A Nanobody Against a HicB-like Antitoxin

A glutamine on one strand of the target, a HicB-like antitoxin domain-containing protein, was the most distinctive residue of the site: four residues from two loops of the starting nanobody formed hydrogen bonds with it. Beside the strand lay a short loop and the face of a helix. Nothing here was measured experimentally; all structures and effects on binding were computational predictions.

Target sequence: MKFRVIIEMDEDGIFVAECPSLPGCISQGKTRAEALENIKDAAKGYLESLKKHNEPIPPSIYEETVEISA

Starting nanobody: QVQLVESGGGLVQAGDSLRLSCAASGRTSSILAMAWFRQAPGKEREFVAAILWKEGITYYADSVRGRFTISKDNAKNTVNLRMNSLKSEDTAIYYCAAMAAFYPGEDIEKLKNTYWGQGTQVTVSS

Backbone model:
Amino acid sequence: MKFRVIIEMDEDGIFVAECPSLPGCISQGKTRAEALENIKDAAKGYLESLKKHNEPIPPSIYEETVEISA
Amino acid sequence: QVQLVESGGGLVQAGDSLRLSCAASGRTSSILAMAWFRQAPGKEREFVAAILWKEGITYYADSVRGRFTISKDNAKNTVNLRMNSLKSEDTAIYYCAAMAAFYPGEDIEKLKNTYWGQGTQVTVSS
């Protein structure tokens, strides 16, 4: 199962990751790789919690890239 | 490495209020969320409350909602748990936790890279 992850660096230089398909599922790390590892752990826990409570997985989020003439 | 030091536990009577504090030190820039858990004798550790460090968004277990309030002091890297209307079933060792990840749910104690305090005893007598 695959999920989209958004990673951004905050004003303190910390990488913050979120999973748009899993509301409230977030992580951070000192490196991009650390934030990714932490978000995978959080996403796994979130999915197990949804399954335990017999709740549906939220629908996928679609992303698009557009080309803009400057 | 984050070090957590809890304080404020004690013996109180049912209906009383108590305030727990947890001070974080060390690599505190890695903290995304802080939480309180508790463990009563013979029971599994259970989630009590959590707060997201930057946004201040709070989460509570159903058993404490409306009675307990979690808050933070960013300047002191401290999280507080104000416990009102205490009941005998609130008797437990209360643990502070610091996390680099979060999801909404009461079973977040299984997240990797979670740092734990030593615990502080809260005893509520009838």

Residues are numbered sequentially along each chain, without an antibody numbering scheme. The glutamine was target Gln28. Of the nanobody's three binding loops, CDR1 lay against its strand, CDR2 reached target Ile26 and Asp10, and CDR3 spanned the strand and the helix. Every mutation was made in the nanobody, and each variant was built from and compared with the working design, the best one so far.

The first variant combined F102A and L111F in CDR3. Phe102 had paired backbone to backbone with target Ile26, and Leu111 had rested on target Asp41 and Ala42 in the helix. Predicted affinity turned out far lower. No reliable binding arrangement emerged, and the loss could have come from removing one aromatic ring, adding the other, or both.

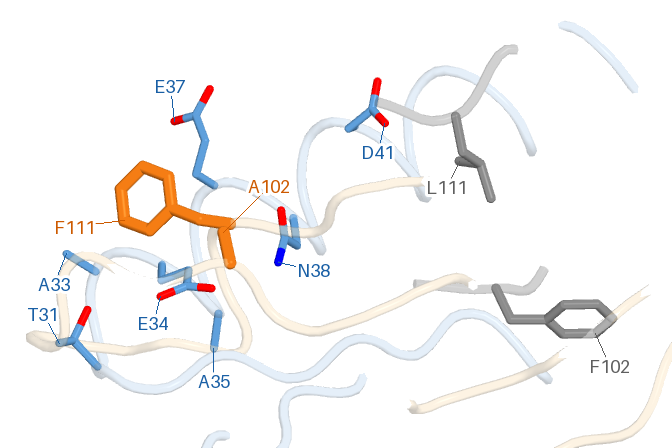
F102A and L111F laid onto the earlier pose near target Glu34, Asn38 and Asp41, with old side chains gray, new ones orange and target residues blue. Each close-up shows one of several predicted models, with close polar atoms joined by dashes; a bond that most other predictions lack is treated as absent in the text.

Y103T and K112N came next, also in CDR3. Tyr103 had lain across target Cys25, Ala42, Gly45 and Tyr46, while Lys112 had touched target Asp41 and made a backbone hydrogen bond to it. The computed verdict was a large loss. The complex could not be modelled with confidence. Small residues such as alanine and glycine leave room on a helix for a flat ring, which threonine probably could not fill, although K112N may have contributed.

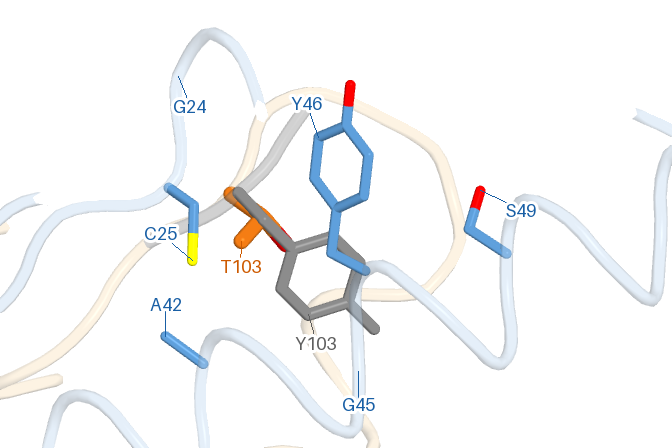
Y103T beside target Cys25, Ala42, Gly45 and Tyr46.

L52T in CDR2 was paired with F102M. Both original residues had met target Ile26, Leu52 through packing and Phe102 through its backbone. In the model, binding moved sharply downward, leaving no dependable pose. A shorter, more polar threonine may have covered the isoleucine poorly, but its effect could not be separated from that of the flexible methionine.

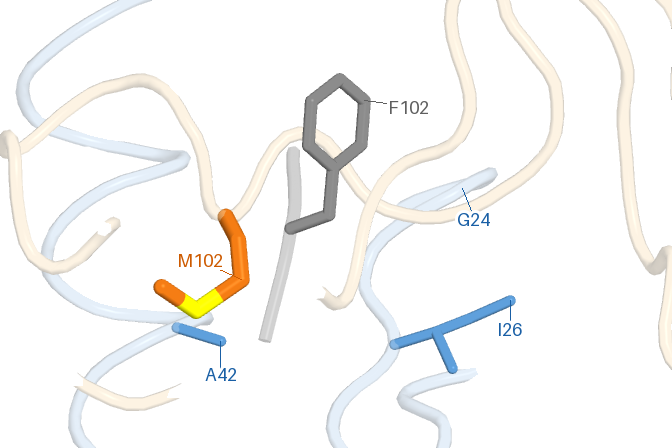
F102M with target Gly24, Ile26 and Ala42.

The following variant carried L32F and A100K. Leu32 in CDR1 had packed along target Ile26, Ser27 and Gln28, and Ala100 in CDR3 had shared a backbone hydrogen bond with Gln28. Against the working design, the predicted outcome was a heavy loss. The nanobody's placement became uncertain. Both mutations added bulk where the chains approached closely, so crowding was a plausible cause.

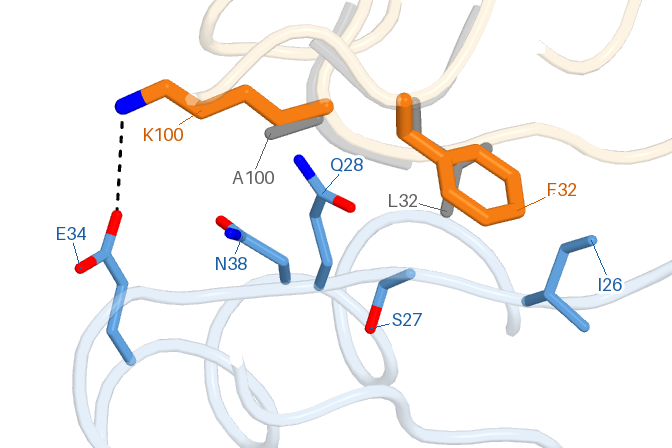
L32F and A100K near target Ile26, Ser27, Gln28 and Asn38.

P104V and L111Y altered two CDR3 contacts, that of Pro104 with target Gly24 and Tyr46 and that of Leu111 with target Asp41 and Ala42. Given these mutations, the model expected greatly diminished binding and offered no convincing complex. Proline both restrains a loop and stacks well on aromatic rings, and valine may have given up these advantages, though the new tyrosine could also have been responsible.

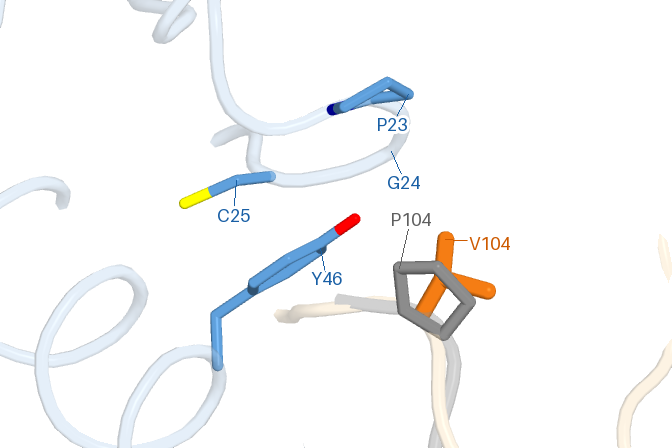
P104V beside target Pro23, Gly24, Cys25 and Tyr46.

A101V was then combined with Y103Q. Ala101 in CDR3 had sat against target Ser27 and Asn38, close to where Tyr103 covered the helix. This variant's predicted engagement with the target faded, and its contacts could not be assigned reliably. Valine may have been too wide for the alanine's place, or glutamine too polar and flexible to stand in for a ring.

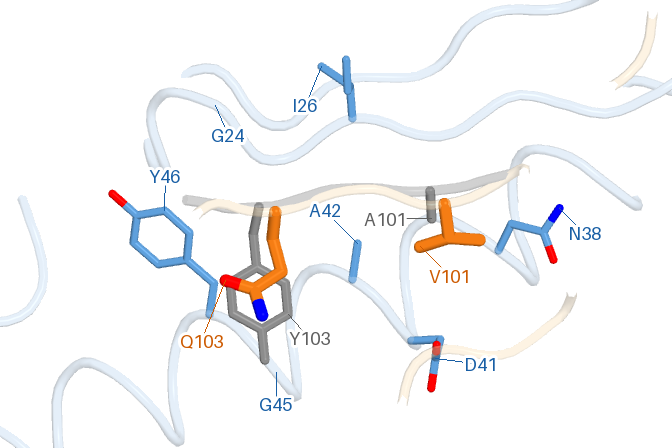
Y103Q and A101V near target Ile26, Asn38, Ala42 and Tyr46.

L32D, made alone, replaced the CDR1 leucine that lay along target Ile26, Ser27 and Gln28. Predicted affinity came out much lower, with no trustworthy pose. Here the cost belonged to one position. Aspartate probably lost the nonpolar packing and also put a charge where it could neither stay hydrated nor find a positive partner.

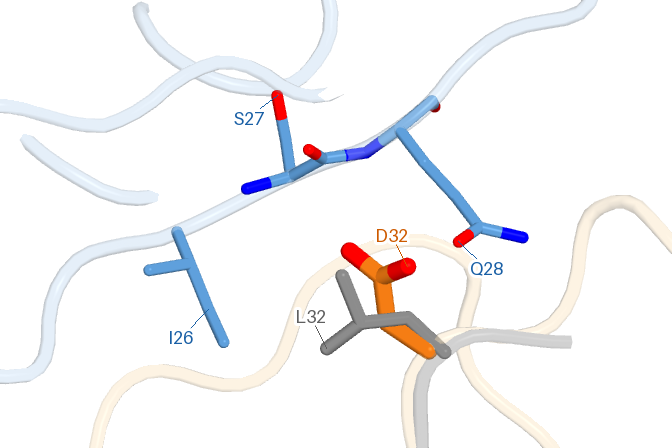
L32D laid onto the earlier pose beside target Ile26, Ser27 and Gln28.

K110R exchanged one positive residue for another in CDR3, where Lys110 had made no lasting contact with the target. The computed verdict was neutral, and the working design was kept. Arg110 did form a salt bridge with target Glu48. Exposed ion pairs compete with water and restrict long side chains, which may explain why this one brought no clear benefit.

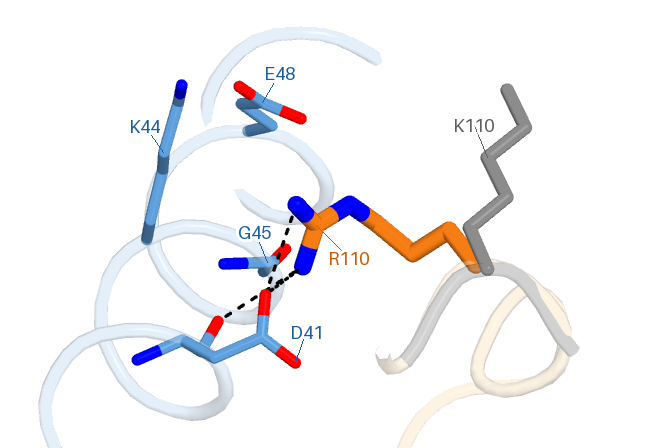
K110R near target Asp41, Lys44, Gly45 and Glu48.

L111Y was next made by itself, replacing the leucine on target Asp41 and Ala42. Modelled binding moved downward, and no well-defined complex was found. The rigid ring probably fitted this part of the helix less well than leucine. Because the decline was smaller than with P104V present, losing Pro104 had likely added a cost of its own.

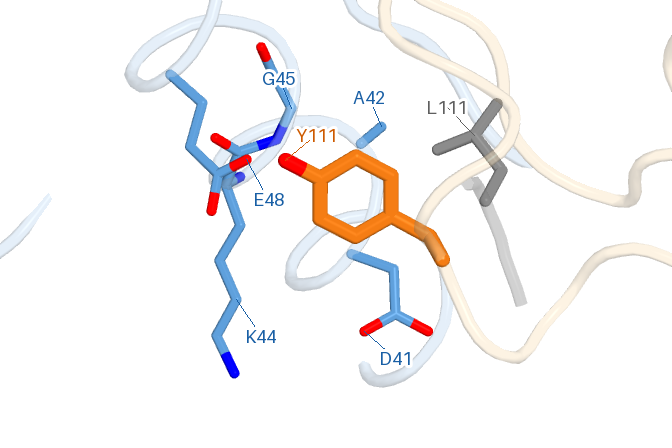
L111Y near target Asp41, Ala42, Gly45 and Glu48.

L111V put a smaller hydrocarbon at the same contact with target Asp41 and Ala42. The predicted outcome was a loss, with the pose left uncertain. Valine is shorter and branches nearer the backbone, so it may have failed to reach the helix. Together, the substitutions at 111 suggested that leucine's length and shape mattered beyond its hydrophobicity.

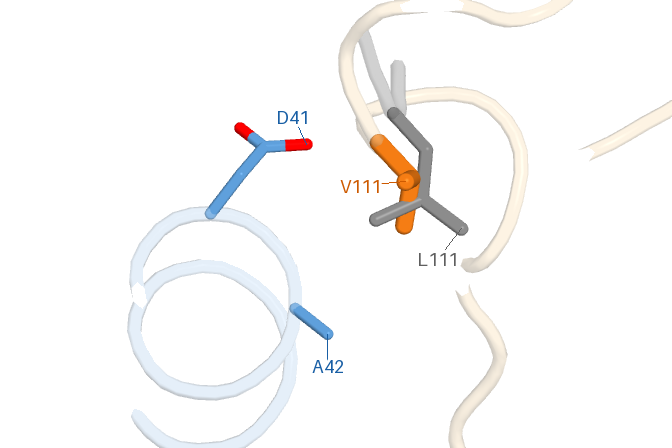
L111V beside target Asp41 and Ala42.

S29K and Y103D introduced two charges. Ser29 in CDR1 had made a backbone hydrogen bond to target Gln28, and Tyr103 had covered target Cys25, Ala42, Gly45 and Tyr46. The model expected severely diminished binding and settled on no credible arrangement. Aspartate seemed ill suited to that largely nonpolar patch, although all three replacements of Tyr103 had been accompanied by a second mutation.

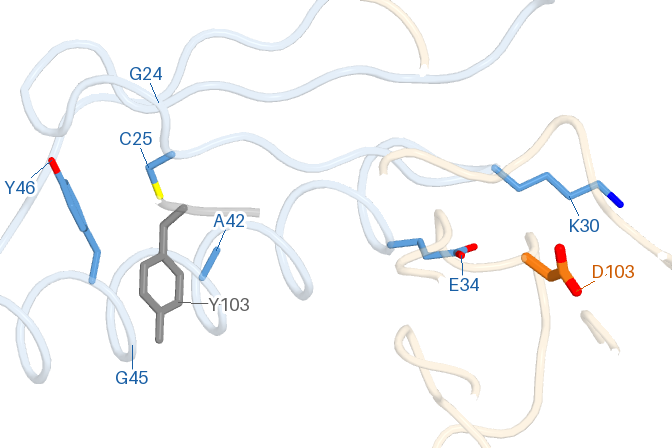
Y103D laid onto the earlier pose near target Cys25, Ala42, Gly45 and Tyr46.

S29D was tried with I108P. Ser29 had bonded to target Gln28, whereas Ile108 in CDR3 had no persistent target contact. Engagement was predicted to weaken, and the interface could not be described with confidence. The added charge in CDR1 or the proline's restriction of the CDR3 backbone might have been responsible.

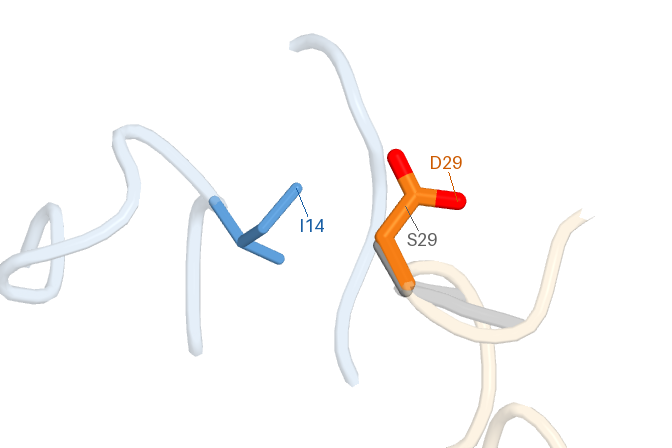
S29D with target Ile14.

K110P placed a proline in CDR3 at the lysine that had no regular target partner. Predicted affinity turned out higher, and this variant became the working design. Pro110 made no steady contact either. Elsewhere, nanobody Asp107 gained a hydrogen bond to target His53, and Tyr103 lost its contact with target Cys25. Since arginine had reached the target without helping, the benefit was probably indirect, with proline favoring a loop shape suited to the helix.

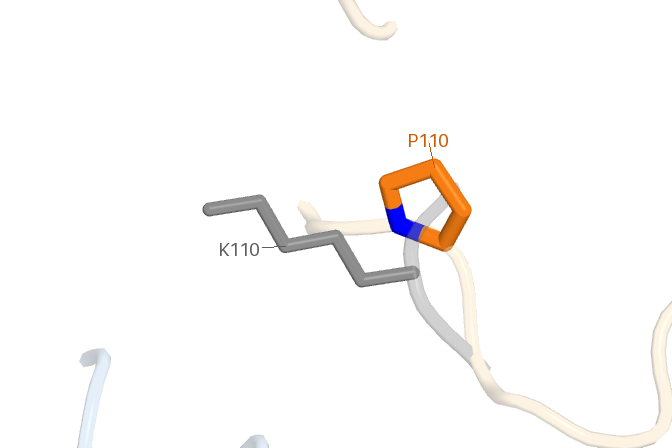
K110P, with no target residue close enough to be drawn.

On this new background, S29D was combined with A101S. Ser29 had bonded to target Gln28, and Ala101 had fitted against target Ser27 and Asn38. The computed verdict was a loss. Both new residues kept those contacts, and Ser101 added a hydrogen bond to the backbone of Asn38. The contacts did not explain the decline, though the cost of stripping water from more polar side chains may have played a part.

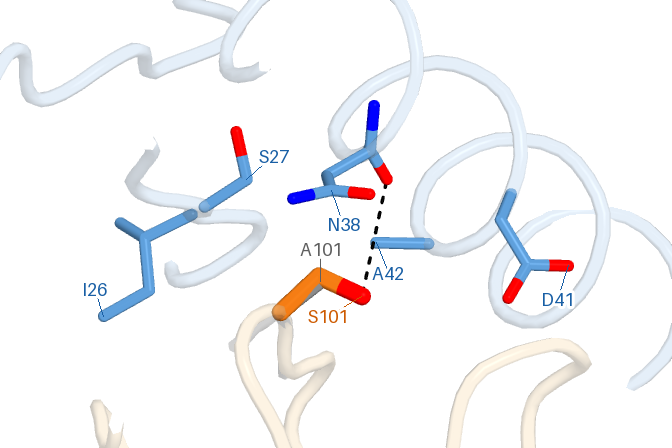
A101S among target Ile26, Ser27, Asn38 and Ala42.

S29D was also paired with P110K, changing the serine at target Gln28 and returning the noncontacting proline to lysine. Binding in the model shifted downward. Asp29 kept the backbone bond and Lys110 found no steady partner. Nanobody Asp107 gained a hydrogen bond to target Ser49, while nanobody Leu52 lost contact with target Ile26. Undoing the favorable proline could have accounted for the result, so the role of S29D remained unclear.

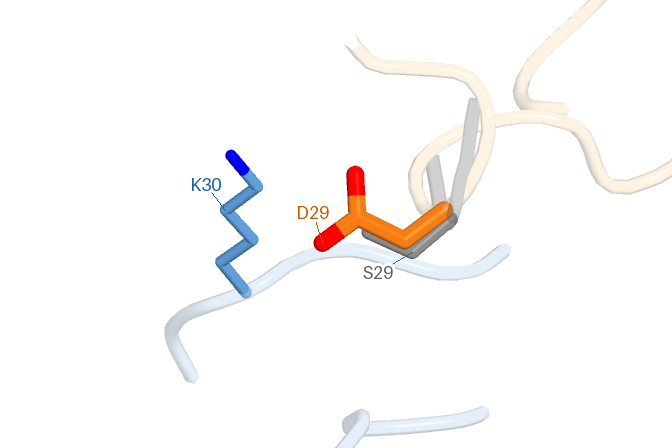
S29D with target Lys30.

I31T and L32A shortened adjacent CDR1 residues. Ile31 had made a backbone hydrogen bond to target Gln28, and Leu32 had packed on target Ile26, Ser27 and Gln28. Relative to the working design, the predicted outcome was a loss. Thr31 kept its bond, but Ala32 no longer reached Ser27. Nanobody Ser29 and Ser30 both lost their bonds to Gln28, and Ser29 now touched target Ile14. The larger side chains had perhaps held the loop in position for those bonds.

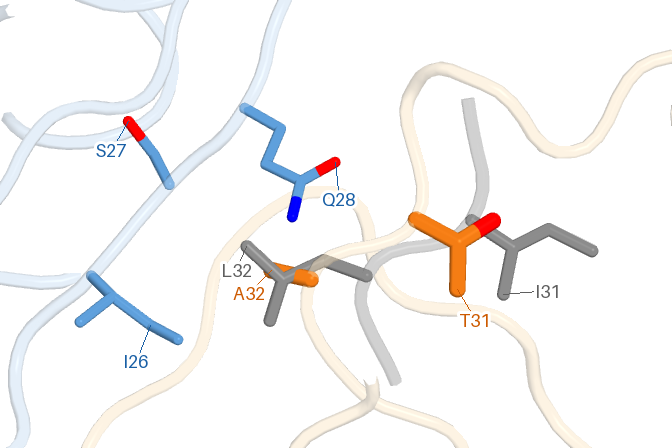
L32A and I31T beside target Ile26, Ser27 and Gln28.

F102L and D107A both lay in CDR3. Phe102 had paired with the backbone of target Ile26, and Asp107 had formed a salt bridge with target Lys52 and a hydrogen bond with target His53. Given this pair, the model expected improved binding, and both mutations entered the working design. Leu102 preserved the backbone bond, while Ala107 had no steady contact. Nanobody Arg27 also lost its packing on target Lys30, Leu52 its packing on target Ile26, and Asn113 its bond to target Asn38. These lost contacts did not account for a gain; leucine may simply have fitted better beside the strand.

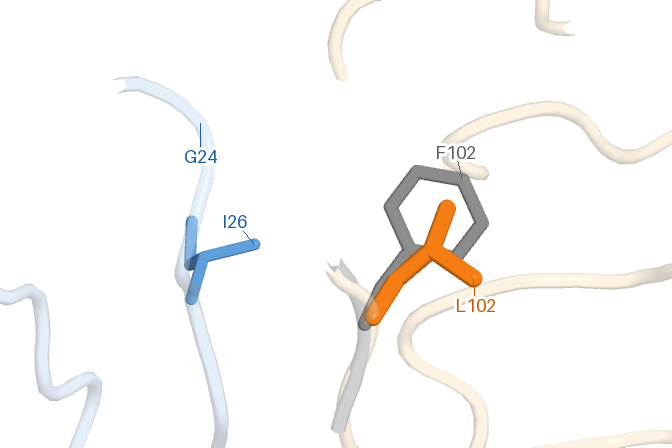
F102L beside target Gly24 and Ile26.

E55R in CDR2 was combined with A107D, which restored the CDR3 aspartate. Neither Glu55 nor Ala107 had been in steady contact with the target. Predicted engagement intensified, and this variant became the working design. Arg55 formed a salt bridge with target Glu18 and packed on target Ile26, nanobody Leu52 returned to Ile26, and Asp107 again paired with target Lys52. Arginine plausibly suited a spot with an acid next to a hydrophobic residue, offering a charged tip and a long nonpolar stem, but the two mutations were not separated.

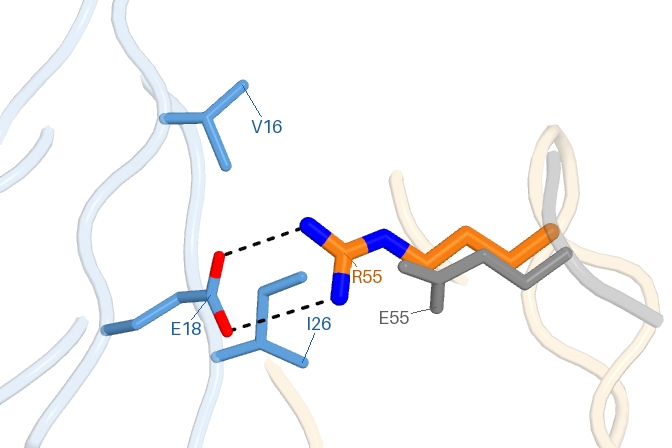
E55R with target Val16, Glu18 and Ile26.

A101I and L102M changed neighboring CDR3 residues. Ala101 had packed on target Ser27 and Asn38, and Leu102 had shared a backbone bond with target Ile26. Predicted affinity turned out far lower, and no reliable pose remained. Isoleucine may have crowded the space between strand and helix, consistent with the earlier valine variant. However, methionine at 102 had also appeared in an unfavorable pair, so either mutation could have been responsible.

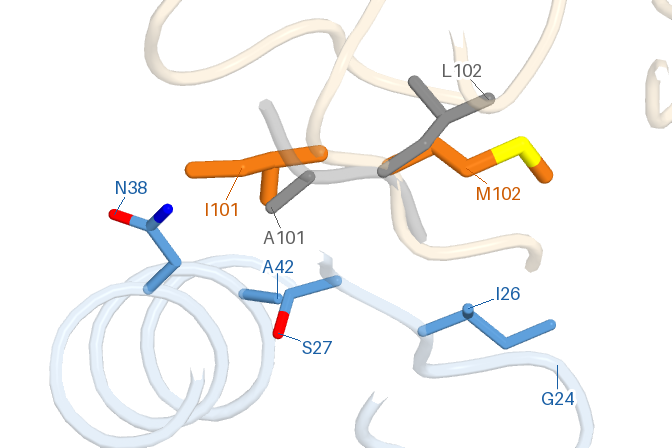
A101I and L102M near target Ile26, Ser27, Asn38 and Ala42.

The best design overall therefore carried E55R, F102L and K110P. It was predicted to bind far better than the starting nanobody, and its interface was modelled with confidence.

Final nanobody: QVQLVESGGGLVQAGDSLRLSCAASGRTSSILAMAWFRQAPGKEREFVAAILWKRGITYYADSVRGRFTISKDNAKNTVNLRMNSLKSEDTAIYYCAAMAALYPGEDIEPLKNTYWGQGTQVTVSS

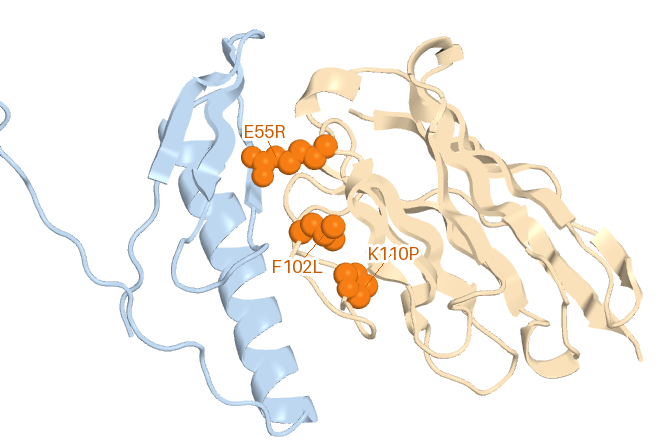
The final complex, with the target pale blue, the nanobody pale orange and side chains that differ from the start as orange spheres.

The predictions favored a binder that held the target's strand through backbone hydrogen bonds, from nanobody residues 29 to 31 and 100 to Gln28, and from residue 102 to Ile26. Nonpolar side chains surrounded these bonds, with leucines at 32, 52 and 102 and a small alanine at 101. Toward the helix, the preferred set was Tyr103 over target Ala42, Gly45 and Tyr46, Pro104 against target Gly24 and Tyr46, and Leu111 on target Asp41 and Ala42. Proline at 110 appeared to help without touching the target. Charges were best placed around this core, where nanobody Lys54 met target Asp10 and Asp12, Arg55 met Glu18, and Asp107 met Lys52.

The clearest things to avoid were aspartate at 32 and either tyrosine or valine at 111. Evidence from paired mutations also argued, less firmly, against replacing Tyr103 or Pro104, enlarging residues 100 and 101, or putting a charge at 29. Extra salt bridges and hydrogen bonds did not always improve predicted binding, and the favored designs were those that kept a close fit to both strand and helix.